Target, inosine/xanthosine triphosphatase from Thermoproteus: MKVCIATSNKAKIEGVLGALKRIGLRGEIETTAWPQDVVPMTLEETVQGAIRRAVSSRRGDCLGVGVEAGFFTAAGVHFGVHVAAVYDGALIAVGASQAFQISEEEYLAFDKRGRGVLAELGTDREKGLVSALTNGAIVRRQLVEEAVYFALVSYMHLSGLKWSR

Starting design, a 68-residue minibinder: MVTFEDVKNEKDVEKVLDKILEYAFQMGDSMTDEEFNKLLEELIEIAREKGATEEQIAELKENAEATI

Computed backbone of the complex, before any changes:
């Protein structure tokens, strides 16, 4: 099975491969550039970002996969999350990682592009904010894997397909 | 969205640092680490040209590598 992803980010690629393995599929990954974007600050924007990436990544008969990290607010509480979408040319299916609460300072740093608080967190491109919060127990790749896994589960459910095995 | 030209044209050092951070967040999620490090080196040189201190640059580097 050929999978197309609009990213060269290592954590996103490895998370997709992990999800495919977990479902019992072998996939060849083809990547494309995603030139410029904003950090999504709502769940709606995060889901739309994942869908846009999945749709735009599709070439030929590949399964398009999009992964978007973003924030949302519900009941005055700020959360971080990863959302994944898959697209086969006809059906879009979506999944999400665990969501986790973030502080007001963390939220504002990403929303207002503030500098101070992020330097103190010890996060980086591979580990992600989730690693700082869990003292290394969970890293970004694992959240990507969960989001993609559930996007694939939803795809099977909505399409009536069975992942035999 | 902040463009690379927005960064280059800004004269105020504090605003340059803010624009660099926003630009890095916009671009970095879809790059390899190697591509991102190259971009960040370019942005840091702009910050130095605009009068950023080495302390400001060290903080910028840590912030720019932050992600969810």
């Amino acid at each position: 099975m050929k999978v197309c992803i609009a990213t060269s980010n290592k954590a996103k690629i490895e998370g997709v491969l992990g999800a495919l393995k977990r479902i019992g599929l072998r996939g060849e990954i083809e990547t494309t550039a995603w030139p410029q974007d904003v950090v999504p600050m709502t769940l709606e924007e995060t889901v739309q970002g994942a869908i846009r990436r999945a749709v735009s990544s599709r070439r030929g008969d590949c399964l398009g996969v999009g992964v978007e990290a973003g924030f949302f607010t519900a009941a005055g509480v700020h959360f971080g999350v990863h959302v994944a979408a898959v697209y086969d040319g006809a059906l879009i299916a979506v999944g999400a990682s665990q969501a986790f609460q973030i502080s007001e300072e963390e939220y504002l740093a990403f929303d207002k592009r503030g500098r101070g608080v992020l330097a103190e967190l010890g996060t980086d491109r591979e580990k992600g904010l989730v690693s700082a919060l869990t003292n290394g127990a969970i890293v970004r790749r694992q959240l990507v894997e969960e989001a993609v896994y559930f996007a694939l589960v939803s795809y099977m459910h909505l399409s009536g397909l069975k992942w035999s095995r | 969205m902040v463009t690379f030209e927005d960064v280059k044209n800004e004269k105020d050092v504090e605003k340059v640092l803010d624009k660099i951070l926003e630009y890095a967040f916009q671009m970095g999620d879809s790059m390899t680490d190697e591509e991102f490090n190259k971009l960040l080196e370019e942005l840091i040189e702009i910050a130095r040209e605009k009068g950023a201190t080495e302390e400001q640059i060290a903080e910028l580097k840590e912030n720019a590598e932050a992600t969810i």

The site on the target includes loops around Thr7–Asn9, Ala33–Val39 and Thr123–Glu126, a largely nonpolar strand surface around Ala69, Phe71 and Val81, and a region where Phe110, Leu118 and Ala119 lie alongside Arg113 and Arg115. All structures and binding effects here are computed, and only experiments could confirm them. Each step applies one or more edits to the template, the best design so far. The first template is the starting design, which cannot be placed on the target with confidence.

In step 1, Asn63Val is predicted to bind about as well as the template. The valine, in binder helix 4, rests against target Leu118 and Ala119. This nonpolar pairing is chemically reasonable but brings no clear gain, and the edit is not kept.

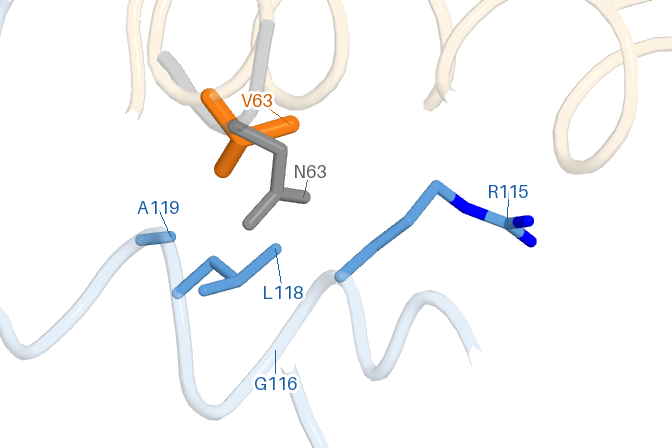
Asn63Val, with the old side chain in gray, the new one in orange, and target Arg115, Gly116, Leu118 and Ala119 in blue. In every panel, a dashed line is a polar contact in that particular model; a bond that most other predictions lack is treated as absent in the text.

Step 2, Asp29Asn, is predicted to bind worse. The edit removes a negative charge from a binder loop while preserving side-chain shape. The charge may therefore matter, but neither design has a reliable pose to show why. Binder Asp29 stays.

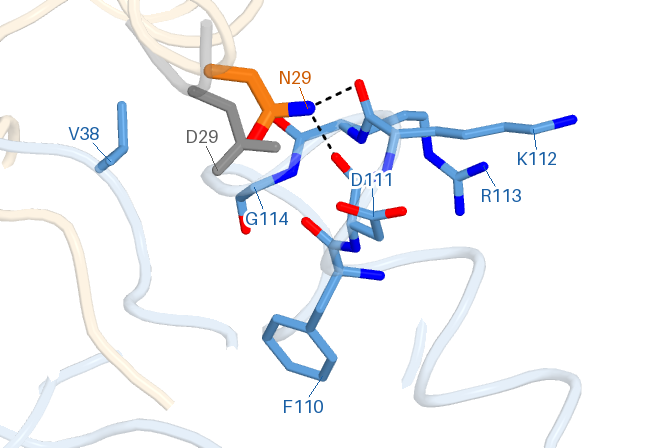
Asp29Asn, with the old binder laid onto the new pose, near target Val38, Phe110 and Arg113.

In step 3, Met27Val/Asn63Trp is predicted to bind more weakly. The binder gains a branched residue in its loop and a bulky ring in helix 4, and its placement remains uncertain. The loss cannot be assigned to either edit, and both are dropped.

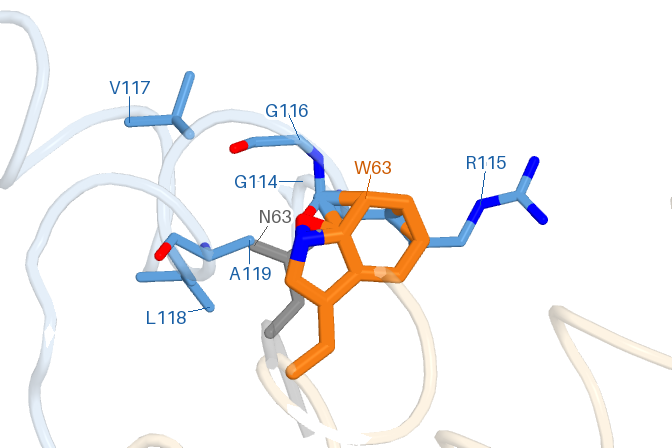
Asn63Trp beside target Arg115, Gly116, Leu118 and Ala119.

Step 4 introduces Asp33Glu, which is predicted to bind worse. The side chain in binder helix 3 keeps its charge and grows by one methylene. With no dependable pose before or after, contacts do not explain the result, and the template is unchanged.

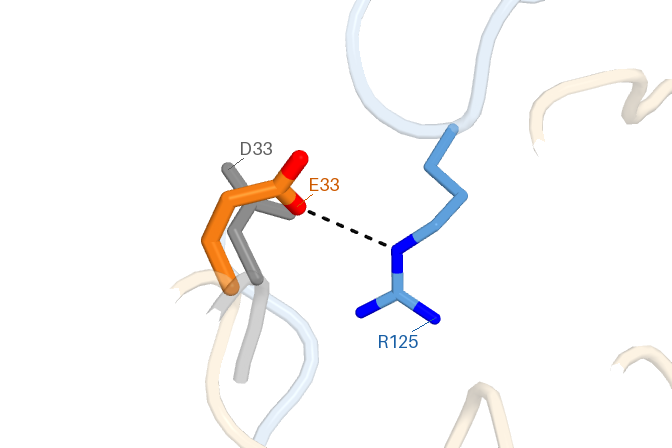
Asp33Glu with target Arg125.

In step 5, Leu17Phe leaves predicted binding about the same. An aromatic ring replaces an aliphatic group in binder helix 2 without settling where the binder sits. The leucine is retained.

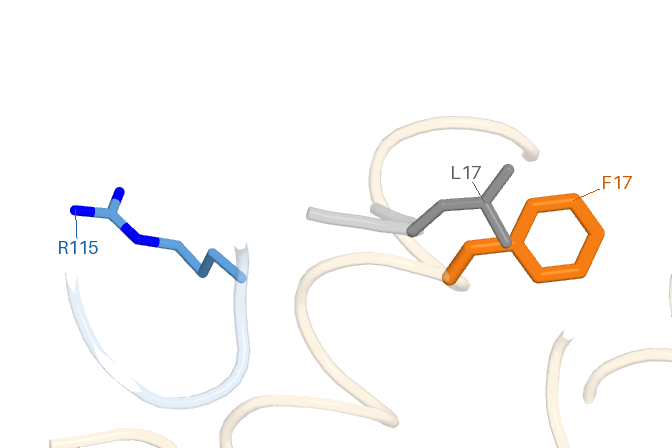
Leu17Phe with target Arg115.

Step 6, Gly28Ala/Asn63Arg, is predicted to bind more weakly, and the pose stays unresolved. Alanine could restrict the binder loop, and arginine adds length and positive charge to helix 4, but their effects cannot be separated. Neither is kept.

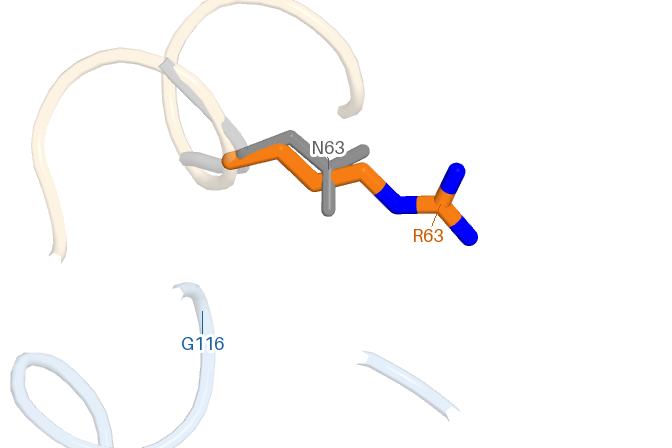
Asn63Arg near target Gly116, with the old binder laid onto the new pose.

With Phe36Trp in step 7, the design is predicted to bind much as before. The tryptophan in binder helix 3 lies against target Arg125, a common arrangement for an aromatic ring and an arginine. The larger ring offers no evident advantage, so phenylalanine remains.

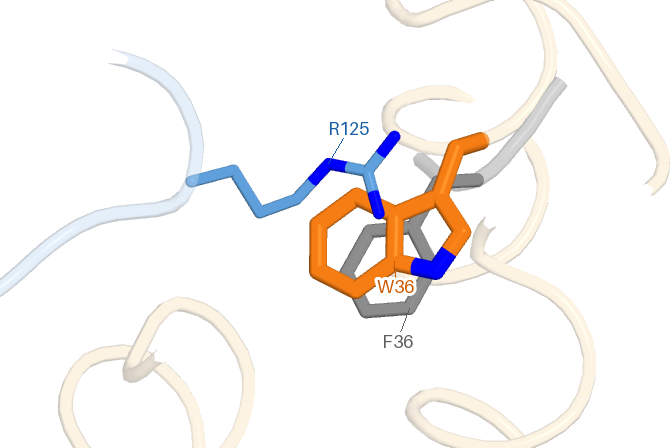
Phe36Trp with target Arg125.

In step 8, Asn63Ser is predicted to bind better. The binder now has a defined pose, with its Ser63 against target Arg115, Leu118 and Ala119. A small side chain may let helix 4 approach this surface closely, which would fit the lack of gain with valine and the losses in the pairs containing tryptophan or arginine. This design becomes the template.

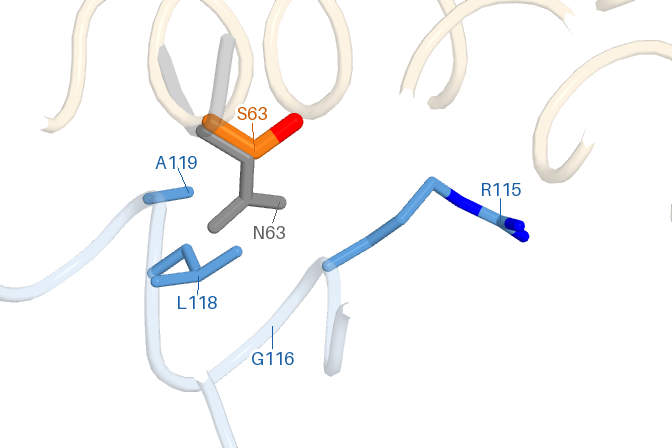
Asn63Ser beside target Arg115, Gly116, Leu118 and Ala119.

Step 9, Ser30Ala/Ile68Ala, is predicted to bind far worse. In the template, binder Ser30 touches target Trp34, while the binder's terminal Ile68 lies against target Ala69, Gly70, Phe71 and His82 and forms a main-chain hydrogen bond with target Leu129. The variant has no reliable pose. Losing the isoleucine's nonpolar bulk is a plausible cause, although the serine edit may contribute. Both are discarded.

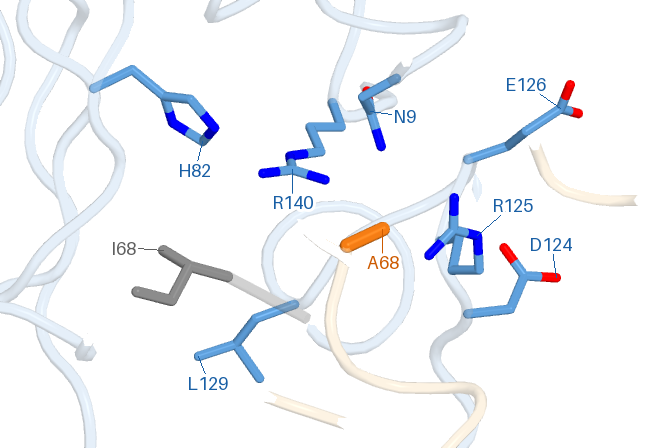
Ile68Ala, with the variant laid onto the earlier design's pose, near target His82, Arg125, Leu129 and Arg140.

In step 10, Phe25Lys is predicted to bind much more weakly. Phe25, in binder helix 2, sits among target Val39, Phe110, Arg113 and Leu118, whereas the lysine variant can no longer be placed with confidence. Lysine probably suits this patch poorly because it removes the ring from nonpolar surroundings and brings a positive charge near an arginine. The template stands.

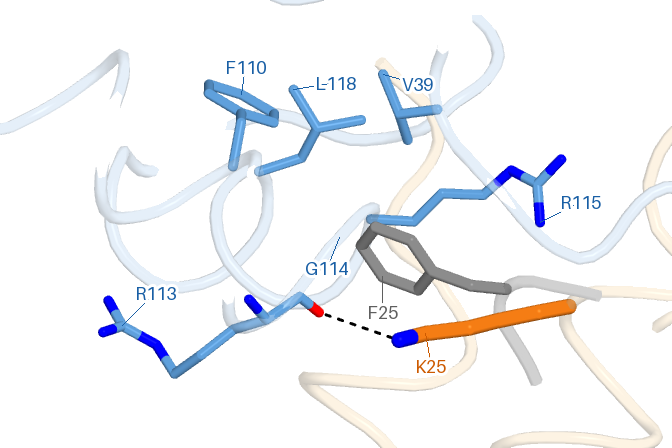
Phe25Lys among target Val39, Phe110, Arg113 and Leu118.

Step 11, Glu14Asp, is predicted to bind about equally well. Either acid in binder helix 2 forms a salt bridge with target Arg115, suggesting that side-chain length matters little here. Binder Asp29 also gains packing and a backbone hydrogen bond with target Asp37, without net benefit. The edit is not carried forward.

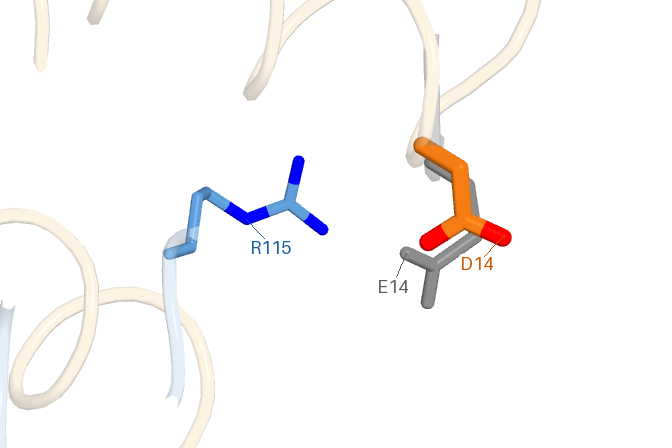
Glu14Asp with target Arg115.

In step 12, Gln26Asn/Met27Ser is predicted to bind far more tightly. At the end of binder helix 2, Asn26 preserves the main-chain hydrogen bond with target Asp37 and adds packing against target Gln36 and Asp37. Binder Met27 only grazes target Pro35, whereas Ser27 hydrogen-bonds to target Gln36 and, through its backbone, to target Arg125. Binder Tyr23 gains packing and a backbone hydrogen bond with target Gln36, and the backbone of binder Gly28 switches from target Arg125 to Asn9. Shorter polar side chains appear to let this segment fit the target loop more closely, though neither edit can be credited alone. Both enter the template.

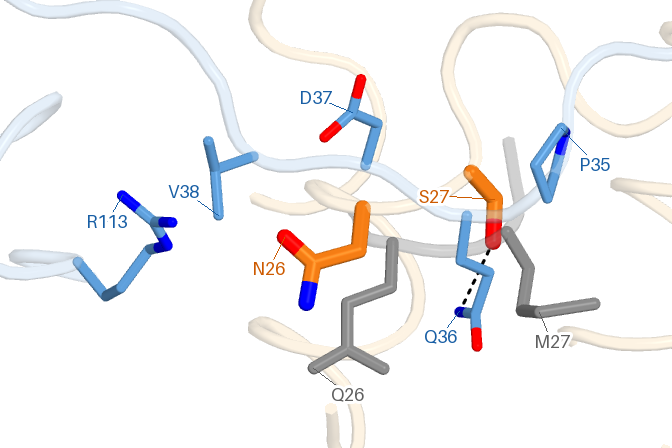
Gln26Asn/Met27Ser beside target Pro35, Gln36, Asp37 and Val38.

Step 13 brings Met31Tyr, which is predicted to bind better. The methionine's backbone hydrogen bond to target Arg125 gives way to glancing contacts between the tyrosine and target Ser8, Asn9 and Arg125. In the same binder loop, Ser30 now bonds to the backbone of target Trp34 through its side chain instead of its main chain, and loses contact with target Pro35. Binder Ser27 loses its bond to target Arg125, while binder Glu65 gains packing there. The benefit may come from this rearrangement, since the tyrosine's own contacts explain little. The edit is kept.

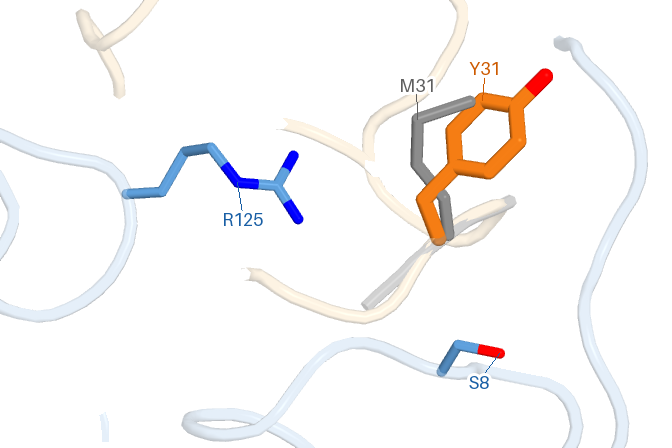
Met31Tyr with target Ser8 and Arg125.

In step 14, Phe36Gly/Ile68Leu is predicted to bind far worse. Binder Phe36 leans on target Arg125, whereas glycine makes no lasting contact and may also destabilize helix 3. Binder Leu68 still reaches the strand surface, but trades target Val81 and His82 for Gly70, and its main-chain bond moves from target Val130 to Leu129. Binder Tyr23 and Asn26 also lose interactions with target Gln36, as binder Phe25 does with target Val39. Either edit could be responsible, and neither is retained.

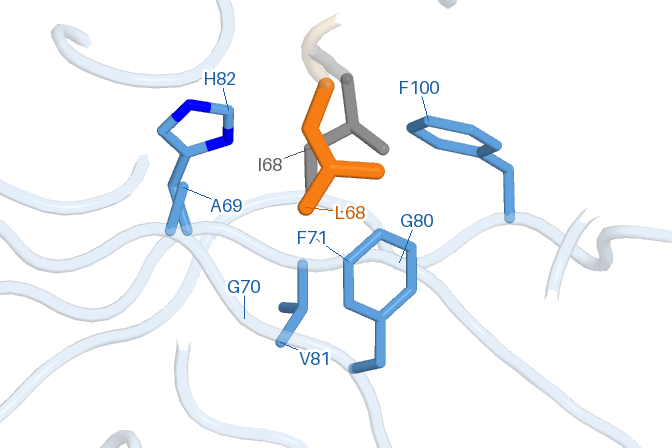
Ile68Leu among target Ala69, Phe71, Val81, His82 and Phe100.

Step 15, Ser30Glu/Phe36Ile, is predicted to bind much more weakly. In the template, binder Ser30 bonds to the backbone of target Trp34 and binder Phe36 meets target Arg125, but the variant's placement is uncertain. Glutamate may be too large to replace the serine, and isoleucine lacks a flat face for the arginine. The two explanations cannot be distinguished, and the pair is dropped.

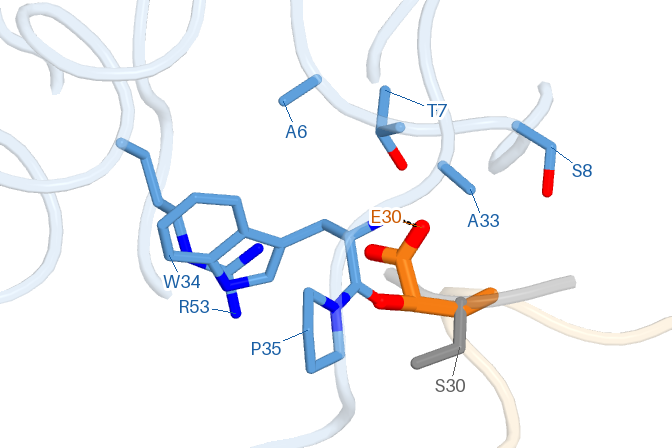
Ser30Glu near target Thr7, Trp34, Pro35 and Arg53.

In step 16, Ser27Asn/Ser63Val is predicted to bind far worse. Binder Ser27 bonds to target Gln36, and binder Ser63 fits against target Arg115, Leu118 and Ala119. Enlarging both leaves no dependable pose, possibly through crowding. Valine is neutral in step 1, but there it replaces asparagine in a different template, so that result does not clear it here. Both serines stay.

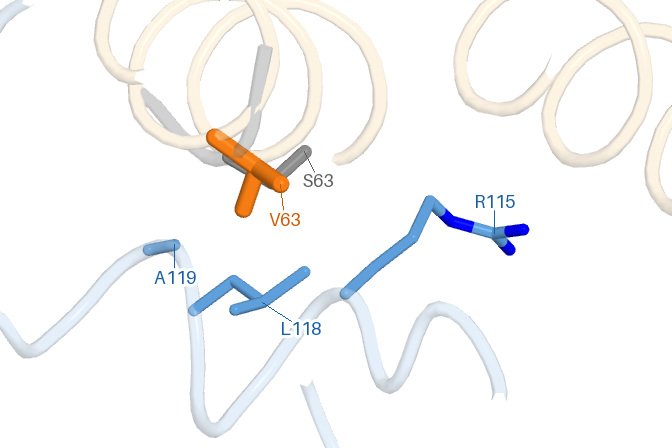
Ser63Val, with the variant laid onto the earlier design's pose, beside target Arg115, Leu118 and Ala119.

With Tyr31Phe in step 17, the design is predicted to bind worse. Both rings only brush target Ser8, Asn9 and Arg125, so the contacts do not account for the difference. The comparison suggests that the hydroxyl helps, perhaps by suiting these polar surroundings. Tyrosine is retained.

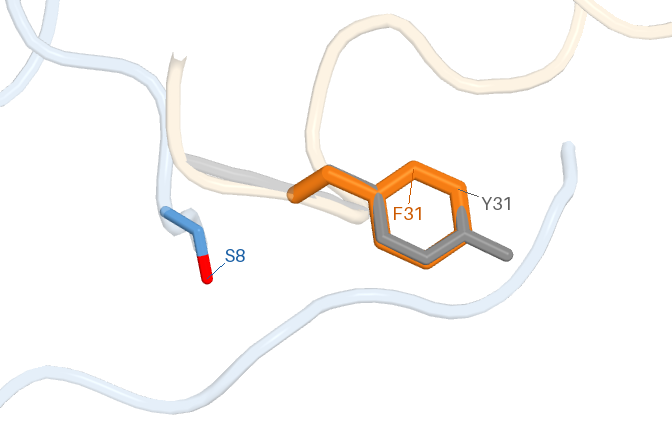
Tyr31Phe with target Ser8.

Step 18, Leu21His/Asn26Gln, is predicted to bind much more weakly. In binder helix 2, histidine touches target Arg113 and Arg115 as leucine does, while glutamine keeps the main-chain bond with target Asp37 but loses the packing against it. Binder Phe25 loses contact with target Arg113, and binder Gly28 loses its bond to target Asn9. New contacts of binder Glu22 and Ser30, with target Arg113 and Gln36 respectively, do not compensate, nor does the separation of binder Asp29 from the like-charged target Glu68. The longer amide may disturb the loop's fit, but histidine could also be responsible. The template is unchanged.

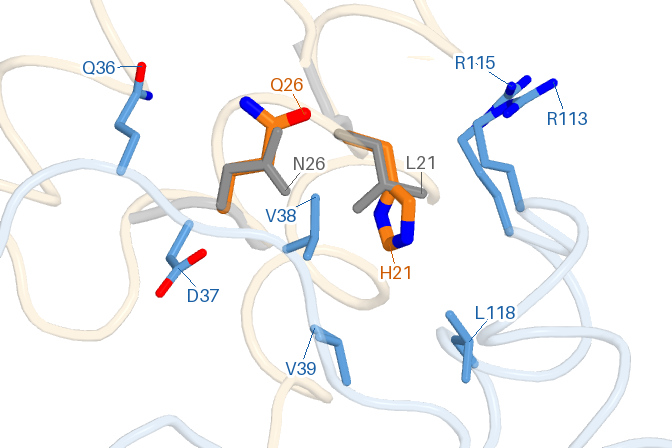
Leu21His/Asn26Gln near target Gln36, Asp37, Arg113 and Arg115.

The best design overall is that of step 13, which carries Gln26Asn/Met27Ser/Met31Tyr/Asn63Ser. It is predicted to bind far better than the starting design, and its interface is modelled with confidence.

Final design: MVTFEDVKNEKDVEKVLDKILEYAFNSGDSYTDEEFNKLLEELIEIAREKGATEEQIAELKESAEATI

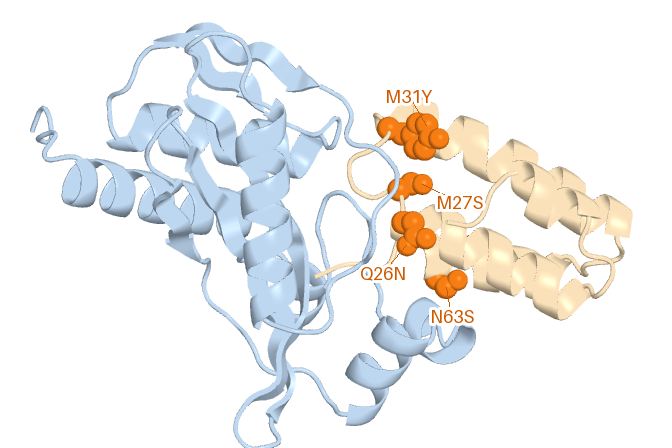
The final complex, with the target in pale blue, the binder in pale orange and the side chains that differ from the start as orange spheres.

Against this target, the predictions favor small polar side chains where the binder comes close: Ser63 against target Leu118 and Ala119, and the Asn26/Ser27 pair along target Gln36 and Asp37. In the adjoining binder loop, Ser30 bonds to the backbone of target Trp34, Asp29 forms salt bridges with target Lys12 and Arg53, and position 31 does better with tyrosine than with methionine or phenylalanine.

The predictions also favor keeping large nonpolar residues at the binder's packing positions: Phe25 against target Val39, Phe110 and Leu118, Ile68 on the strand surface, and an aromatic residue at 36 against target Arg125. Acidic binder residues complement the target's arginines, with Glu14, Asp18 and Glu59 at Arg115, Glu22 at Arg113, and Asp33 at Arg125, although positions 18, 22 and 59 are untested.

The single edits argue most strongly against lysine at binder position 25, and also against asparagine at 29 and glutamate at 33, both tested only in the starting design. Enlarging binder residues 26, 27, 28, 30 or 63, removing the ring at 36, and replacing Leu21 or Ile68 also accompany weaker predicted binding, but that evidence comes from paired edits and is less certain for any one position.